Mutating a minibinder against a bacterial Fe-S cluster assembly protein

The starting design is a 93-residue minibinder that lays its second and third helices against a bacterial SUF system NifU family Fe-S cluster assembly protein. All structures and changes in binding described here are computed, not measured.

Target sequence: MNDIRELYQDMILDHSRSPRNYGPLDRENHSAQGHNPLCGDDVSIHIYRNSAGVIEEITFEGSGCAISTASASILTGVLKGRLEEDVRLIFSSFRKMVADDGEVPSGEGLGKLAVFSGVRQYPARIKCATLCWHTLIQALDGKMEEVSTE

Starting binder: PPSARVLSARALRLGEGLKQKLRQVRARVAREGRMSSADRKALLRMALRFYDAVDDARDAAVREGKPFSADVERAVDEVDRLLLELAEELPRQ

Predicted complex (target, then binder):
Amino acid sequence: MNDIRELYQDMILDHSRSPRNYGPLDRENHSAQGHNPLCGDDVSIHIYRNSAGVIEEITFEGSGCAISTASASILTGVLKGRLEEDVRLIFSSFRKMVADDGEVPSGEGLGKLAVFSGVRQYPARIKCATLCWHTLIQALDGKMEEVSTE
Amino acid sequence: PPSARVLSARALRLGEGLKQKLRQVRARVAREGRMSSADRKALLRMALRFYDAVDDARDAAVREGKPFSADVERAVDEVDRLLLELAEELPRQ
Repeated sequence: MNDIRELYQDMILDHSRSPRNYGPLDRENHSAQGHNPLCGDDVSIHIYRNSAGVIEEITFEGSGCAISTASASILTGVLKGRLEEDVRLIFSSFRKMVADDGEVPSGEGLGKLAVFSGVRQYPARIKCATLCWHTLIQALDGKMEEVSTE
Repeated sequence: PPSARVLSARALRLGEGLKQKLRQVRARVAREGRMSSADRKALLRMALRFYDAVDDARDAAVREGKPFSADVERAVDEVDRLLLELAEELPRQ
């Protein structure tokens, strides 16, 4: 096993066991819920986006595998203070890393998210890593729209 | 609760220590061709402490209604770059 991959795996484990930004958000003005029926992962994303379009506060709740929990924990830390448009660019880069050839482009804003570079070797784990991102985009696109499709 | 100024200063100090450790580890990797278990564990502890301190500083800036420190943002960018460069220098197996 490559030495940097072991460092990345340990960082994922830390975030799964001690998730950051976990809990409800009293000030939220956007939220959504996501569910992965194949593995049973659940995530809720809670956002306060200010009038300038900046994600000032973001938290998550949920139950799921180590990778889904770690992904949400790292995601919420990386996105604080960013504009919504930057979020979509970061997600596009993240998805390429976990689903495509796995090369992280130079100068990209992935930073700590690079710990997930090994996930592409396990196609079932790609859904775990991306659930929180899809839930976040749904929260930003609407109000409480992930609620059931009654 | 500590102020955003105090927490930013802490994050900067932790960032300086981590950057120095990353440079030392890169030098050892250049000589030895791999990263030792001791260096990996030290980098893990220092990286997690640094990123948590950054989050604390950002949270304090939000609580105080102040912009987040540009110096801390630059420290994060530099740590991220050094980690990626270390990953590129290690053998892929």

Along the binder's second helix, Leu44, Leu48 and Tyr51 cover a nonpolar patch formed by target Leu7 and Met11. Around them, binder Arg40 makes salt bridges with target Glu6 and Asp10, Asp52 with target Arg20, and Asp59 with target Lys80. The third helix rests Ala87 and Leu90 on target Ile4. Each variant is built on the best design so far, the reference, and compared with it.

The first variant has leucine in place of Ala87, which sits against target Ile4. On this prediction, the mutation would make binding weaker. No reliable pose emerges, so crowding by the larger side chain is only a possible explanation.

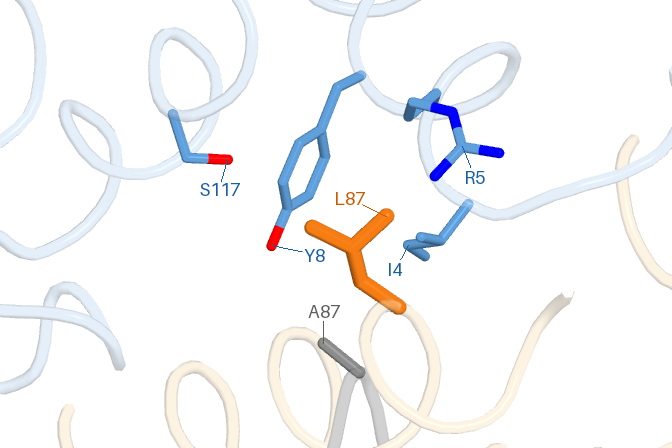
Leucine in place of Ala87 near target Ile4 and Tyr8, with the old side chain gray, the new one orange and target residues blue. These views use one predicted model apiece and draw its polar contacts as dashes; the discussion ignores those that don't recur across predictions.

Next come tyrosine in place of Leu48, which lies on target Met11 and Asp14, and threonine in place of Asp59, the partner of target Lys80. With both present, the target is predicted to be engaged less well than by the reference. The modelled complex is too uncertain to show which mutation is responsible.

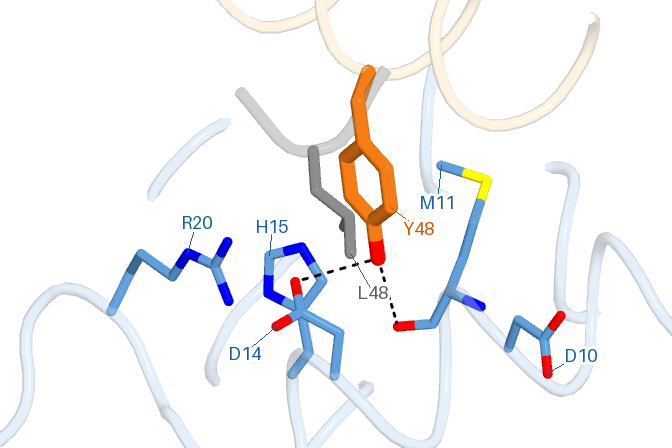
Tyrosine in place of Leu48, near target Met11, Asp14 and His15.

Another variant puts arginine in place of Lys41, which has no steady contact, and histidine in place of Leu84, which grazes target Tyr8 and Ala114. The computed result is much tighter binding, and this becomes the reference. His84 settles against target Ser106, while Arg41 still finds no lasting partner. Histidine may suit that polar loop better, but the contacts hardly explain so large a gain, and neither mutation can be credited alone.

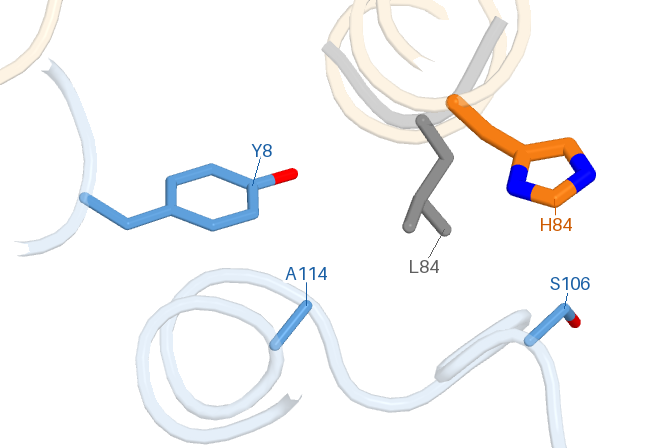
Histidine in place of Leu84, near target Tyr8, Ser106 and Ala114.

Now take glycine in place of Asp52, which pairs with target Arg20, and tyrosine in place of Leu90, which touches target Ile4. My expectation from the modelling is that they greatly weaken binding. There is no dependable pose to inspect, though glycine cannot form the salt bridge and may also destabilize the helix.

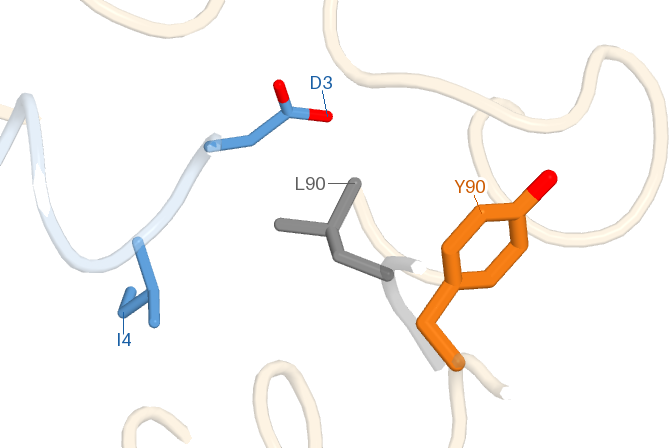
Tyrosine in place of Leu90, near target Asp3 and Ile4.

Aspartate in place of Leu48 and glycine in place of Ala87 change residues that rest on target Met11 and Asp14, and on target Ile4, respectively. They leave the binder's predicted hold far looser, with no trustworthy placement on the target. A carboxylate would plausibly be a poor neighbor for methionine and repel Asp14, but the glycine may contribute too.

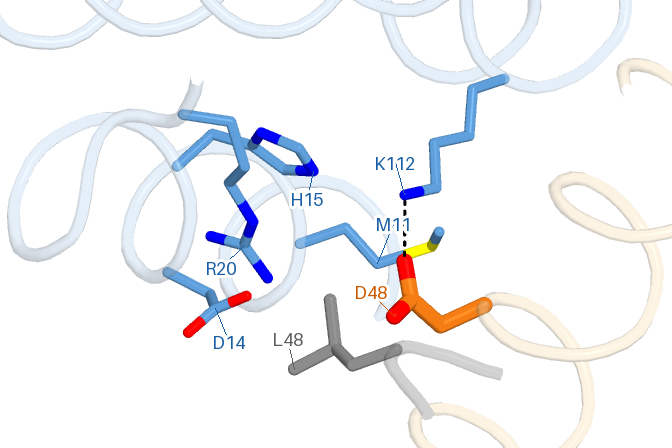
Aspartate in place of Leu48, near target Met11, Asp14 and Arg20.

In the loop before the second helix, tyrosine goes in place of Met35, which touches target Asp3 and makes a backbone hydrogen bond to it. This is predicted to weaken binding. The ring still meets Asp3, but the hydrogen bond disappears, and binder His84 and Leu90 leave target Ser106 and Ile4. The bulkier residue may shift how the binder sits.

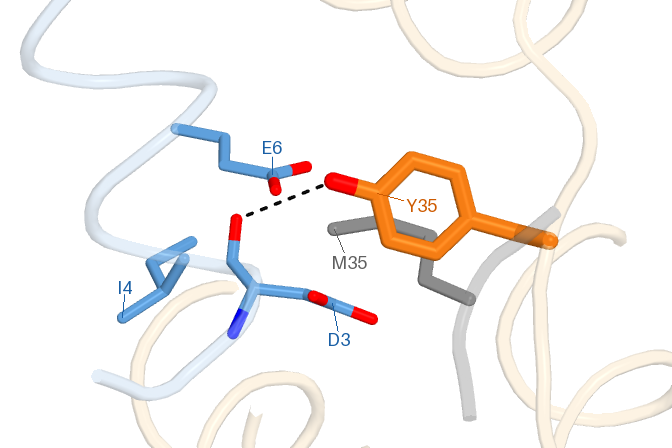
Tyrosine in place of Met35, near target Asp3, Ile4 and Glu6.

The next mutation is leucine in place of Ala47, whose methyl group only just reaches target Met11. With leucine there, the modelled binder engages the target far better, and this variant becomes the reference. Leu47 lies against both target Leu7 and Met11, probably filling space that alanine leaves open over the nonpolar patch. That appears to outweigh the lost contact between binder His84 and target Ser106.

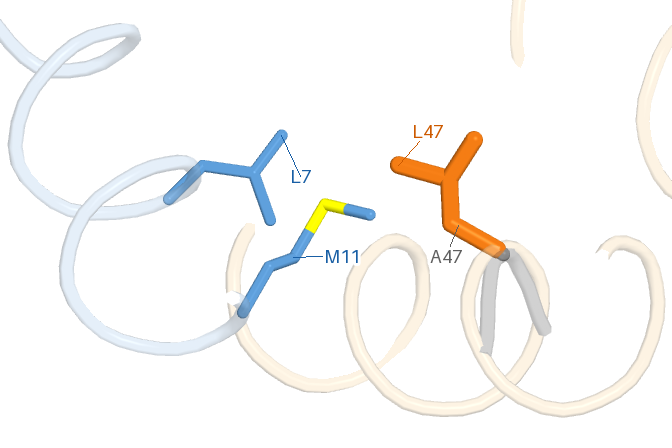
Leucine in place of Ala47, near target Leu7 and Met11.

On the third helix, isoleucine goes in place of Val76, which has no consistent contact with the target. Computed binding is essentially unaltered, and the reference stays. Ile76 merely brushes target Gly111, presumably burying too little surface to matter.

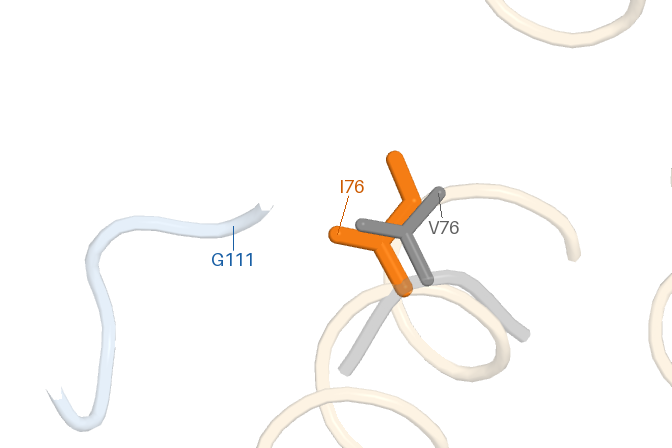
Isoleucine in place of Val76, near target Gly111.

Then come lysine in place of Arg34, which skims target Asp3, and glutamate in place of Leu43, which in the reference rests on target Leu7. I read the prediction as a large loss of binding. Both new residues keep the same partners, so chemistry is the likelier cause. Lysine preserves the charge, whereas glutamate brings a carboxylate against a nonpolar side chain, making it the main suspect, though it is not tested alone.

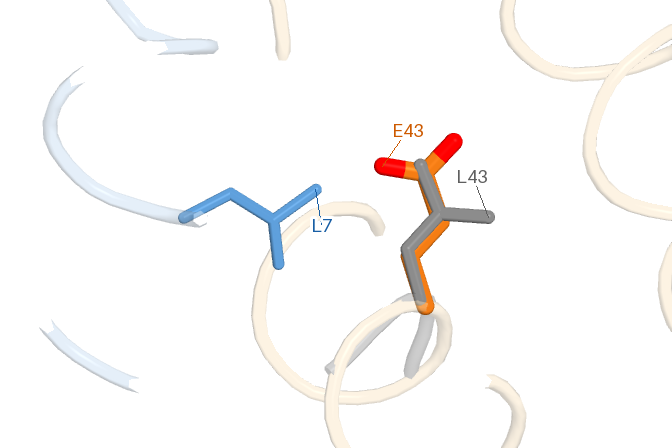
Glutamate in place of Leu43, near target Leu7.

Glycine in place of Asp80 changes a residue that leans on target Gly111. It leaves the predicted hold about as it was and is not carried forward. Gly80 has no steady contact, while binder His84 returns to target Ser106. Either the aspartate contributes little or the regained contact compensates.

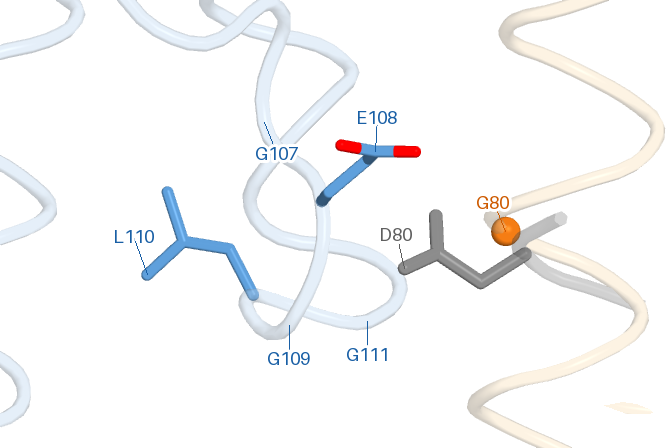
Glycine in place of Asp80, beside the target loop from Gly107 to Gly111.

The following variant has glutamine in place of Asp59, salt-bridged to target Lys80, and proline in place of Leu90, which covers target Ile4. On this prediction, binding would be little different, so the reference stands. Gln59 hydrogen-bonds to Lys80, and as Pro90 lets go of Ile4, binder Leu86 takes up that contact. Each lost interaction seems to find a substitute.

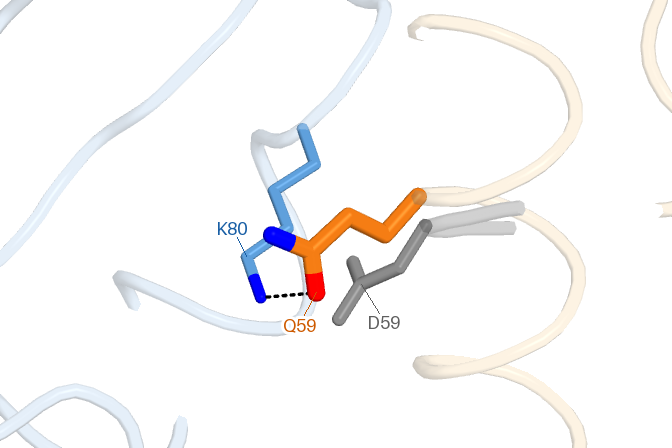
Glutamine in place of Asp59, near target Lys80.

Glutamate in place of Asp59, again opposite target Lys80, is paired with lysine in place of Pro91, which lightly touches target Asn2. With these two, predicted engagement is better than the reference's, and both are kept. Glu59 retains the salt bridge, and Lys91 still only grazes Asn2. Binder Leu86 and Leu90 gain contacts with target Ile4 and Asn2 respectively, while binder Met35 leaves target Asp3. The longer acid may reach more comfortably, or removing proline may let the helix end settle; this variant cannot separate the two.

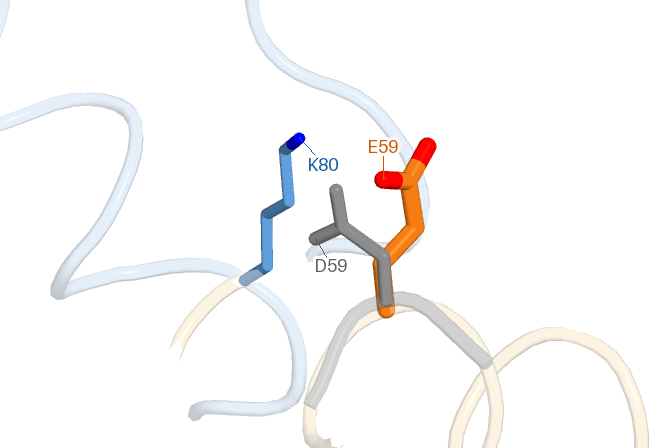
Glutamate in place of Asp59, near target Lys80.

Next are serine in place of Gly33, which makes a backbone hydrogen bond to target Asn2, and glutamine in place of Leu48, over target Met11 and Asp14. Binding is computed to be much weaker. Ser33 keeps the hydrogen bond, but Gln48 touches only Asp14. Lost nonpolar packing on Met11 is the likely cost, which a new salt bridge between binder Glu73 and target Arg82 apparently cannot repay.

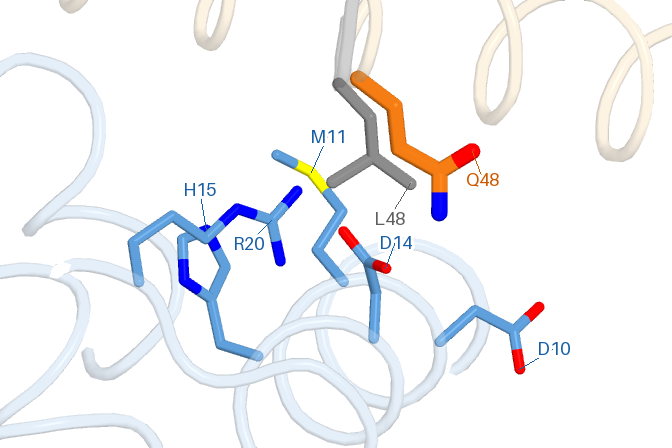
Glutamine in place of Leu48, near target Met11, Asp14 and His15.

Another pair is tyrosine in place of Asp52, the partner of target Arg20, and methionine in place of Asp80, which now only skirts the target loop around Gly111. From the model, I expect a much weaker complex. Tyr52 lies against Arg20 and hydrogen-bonds to target Asp14, and Met80 meets Gly111. The salt bridge is gone, however, and binder Leu90 loses target Asn2 and Ile4; either loss could matter.

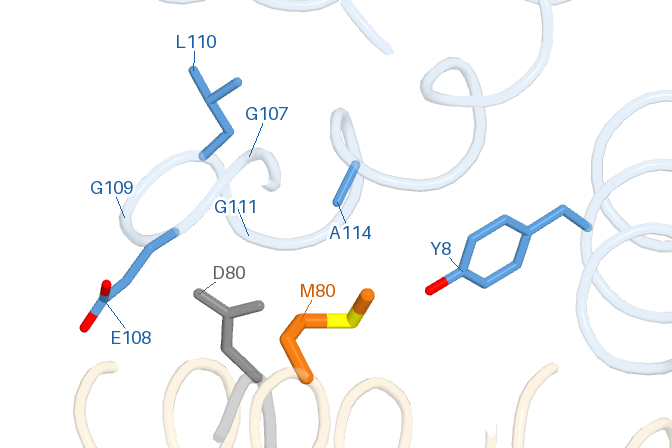
Methionine in place of Asp80, near target Tyr8 and the loop from Gly107 to Gly111.

Phenylalanine in place of Leu47 puts a ring where leucine meets target Leu7 and Met11. It leaves the modelled hold looser. Phe47 keeps both partners, and binder Leu83 gains target Ile4 and Tyr8, but neighboring binder Leu48 comes off Met11. The ring seems too bulky for a space that alanine underfills.

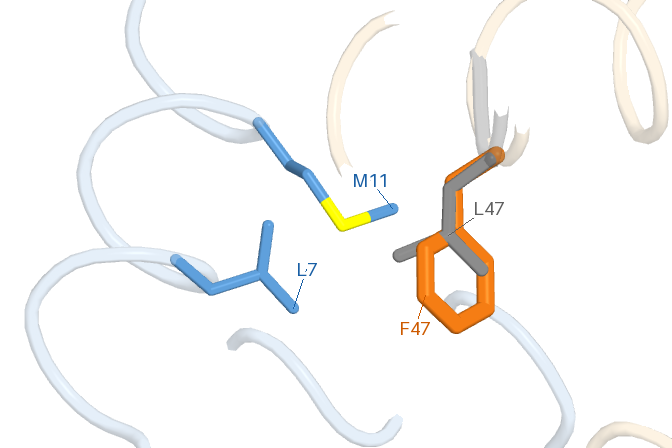
Phenylalanine in place of Leu47, near target Leu7 and Met11.

Arginine in place of Leu44 comes with alanine in place of Leu47. Both leucines cover target Leu7 and Met11, and Leu44 also touches target Asp10. The prediction is that binding would be far weaker. Arg44 forms a salt bridge with Asp10, but neither position now reaches Leu7, and only Ala47 meets Met11. Undoing the earlier gain at position 47 could explain much of this, so the arginine's own effect is unclear.

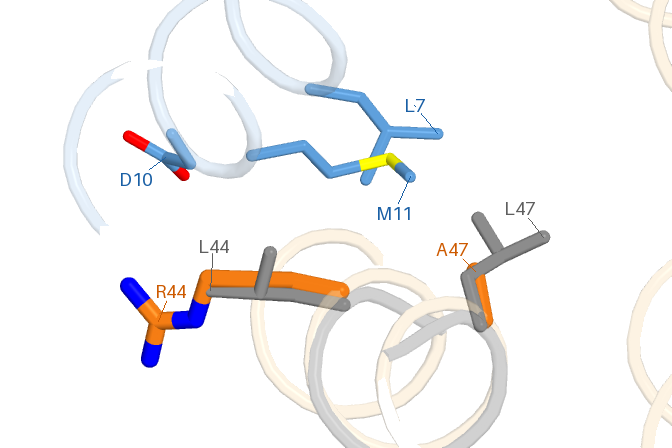
Arginine in place of Leu44 and alanine in place of Leu47, near target Leu7, Asp10 and Met11.

Tyrosine in place of Asp52 also appears by itself, replacing the partner of target Arg20. With this single mutation, the target is predicted to be engaged far less well. Tyr52 again lies on Arg20 and hydrogen-bonds to target Asp14, which seems a poor trade for the charge pair. This mutation could therefore account for the earlier loss without any help from methionine at binder position 80.

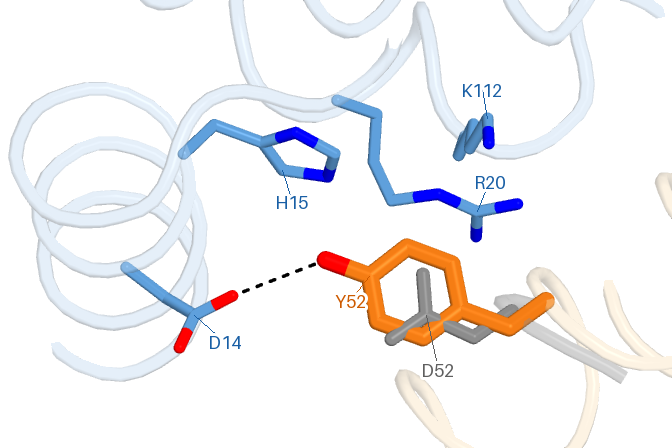
Tyrosine in place of Asp52, near target Asp14, His15, Arg20 and Lys112.

The best design carries Arg41, Leu47, Glu59, His84 and Lys91. Its interface is modelled with confidence, and it is predicted to bind far better than the starting design.

Final binder: PPSARVLSARALRLGEGLKQKLRQVRARVAREGRMSSADRRALLRMLLRFYDAVDDAREAAVREGKPFSADVERAVDEVDRLLHELAEELKRQ

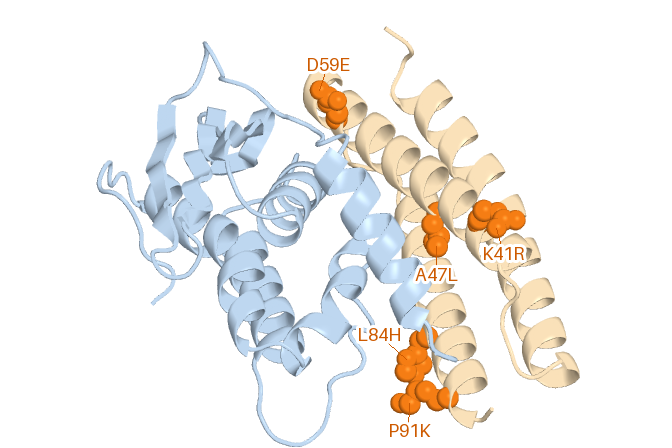
The final complex, with the target pale blue, the binder pale orange and side chains that differ from the start as orange spheres.

Against this target, the predictions favor a helix that covers target Leu7 and Met11 with medium-sized aliphatic side chains, here leucines at binder positions 43, 44, 47 and 48. The evidence is cleanest at 47, where leucine outperforms both alanine and phenylalanine; the other three are changed only in paired mutations. Around that patch, the favored design matches charges: binder Asp52 with target Arg20 above all, along with Arg40 with target Glu6 and Asp10, Asp55 with target Lys112, and Glu59 with target Lys80, where glutamine also seems tolerated.

On the binder's third helix, the predictions favor keeping a small alanine at 87 against target Ile4, while positions 76 and 80 appear less demanding. Binder His84 and Arg41 are supported only as a pair, as are Glu59 and Lys91. The changes to avoid are polar or charged residues within the leucine cluster, aromatic rings at binder positions 35 and 47 and perhaps 48, and giving up the acid opposite target Arg20.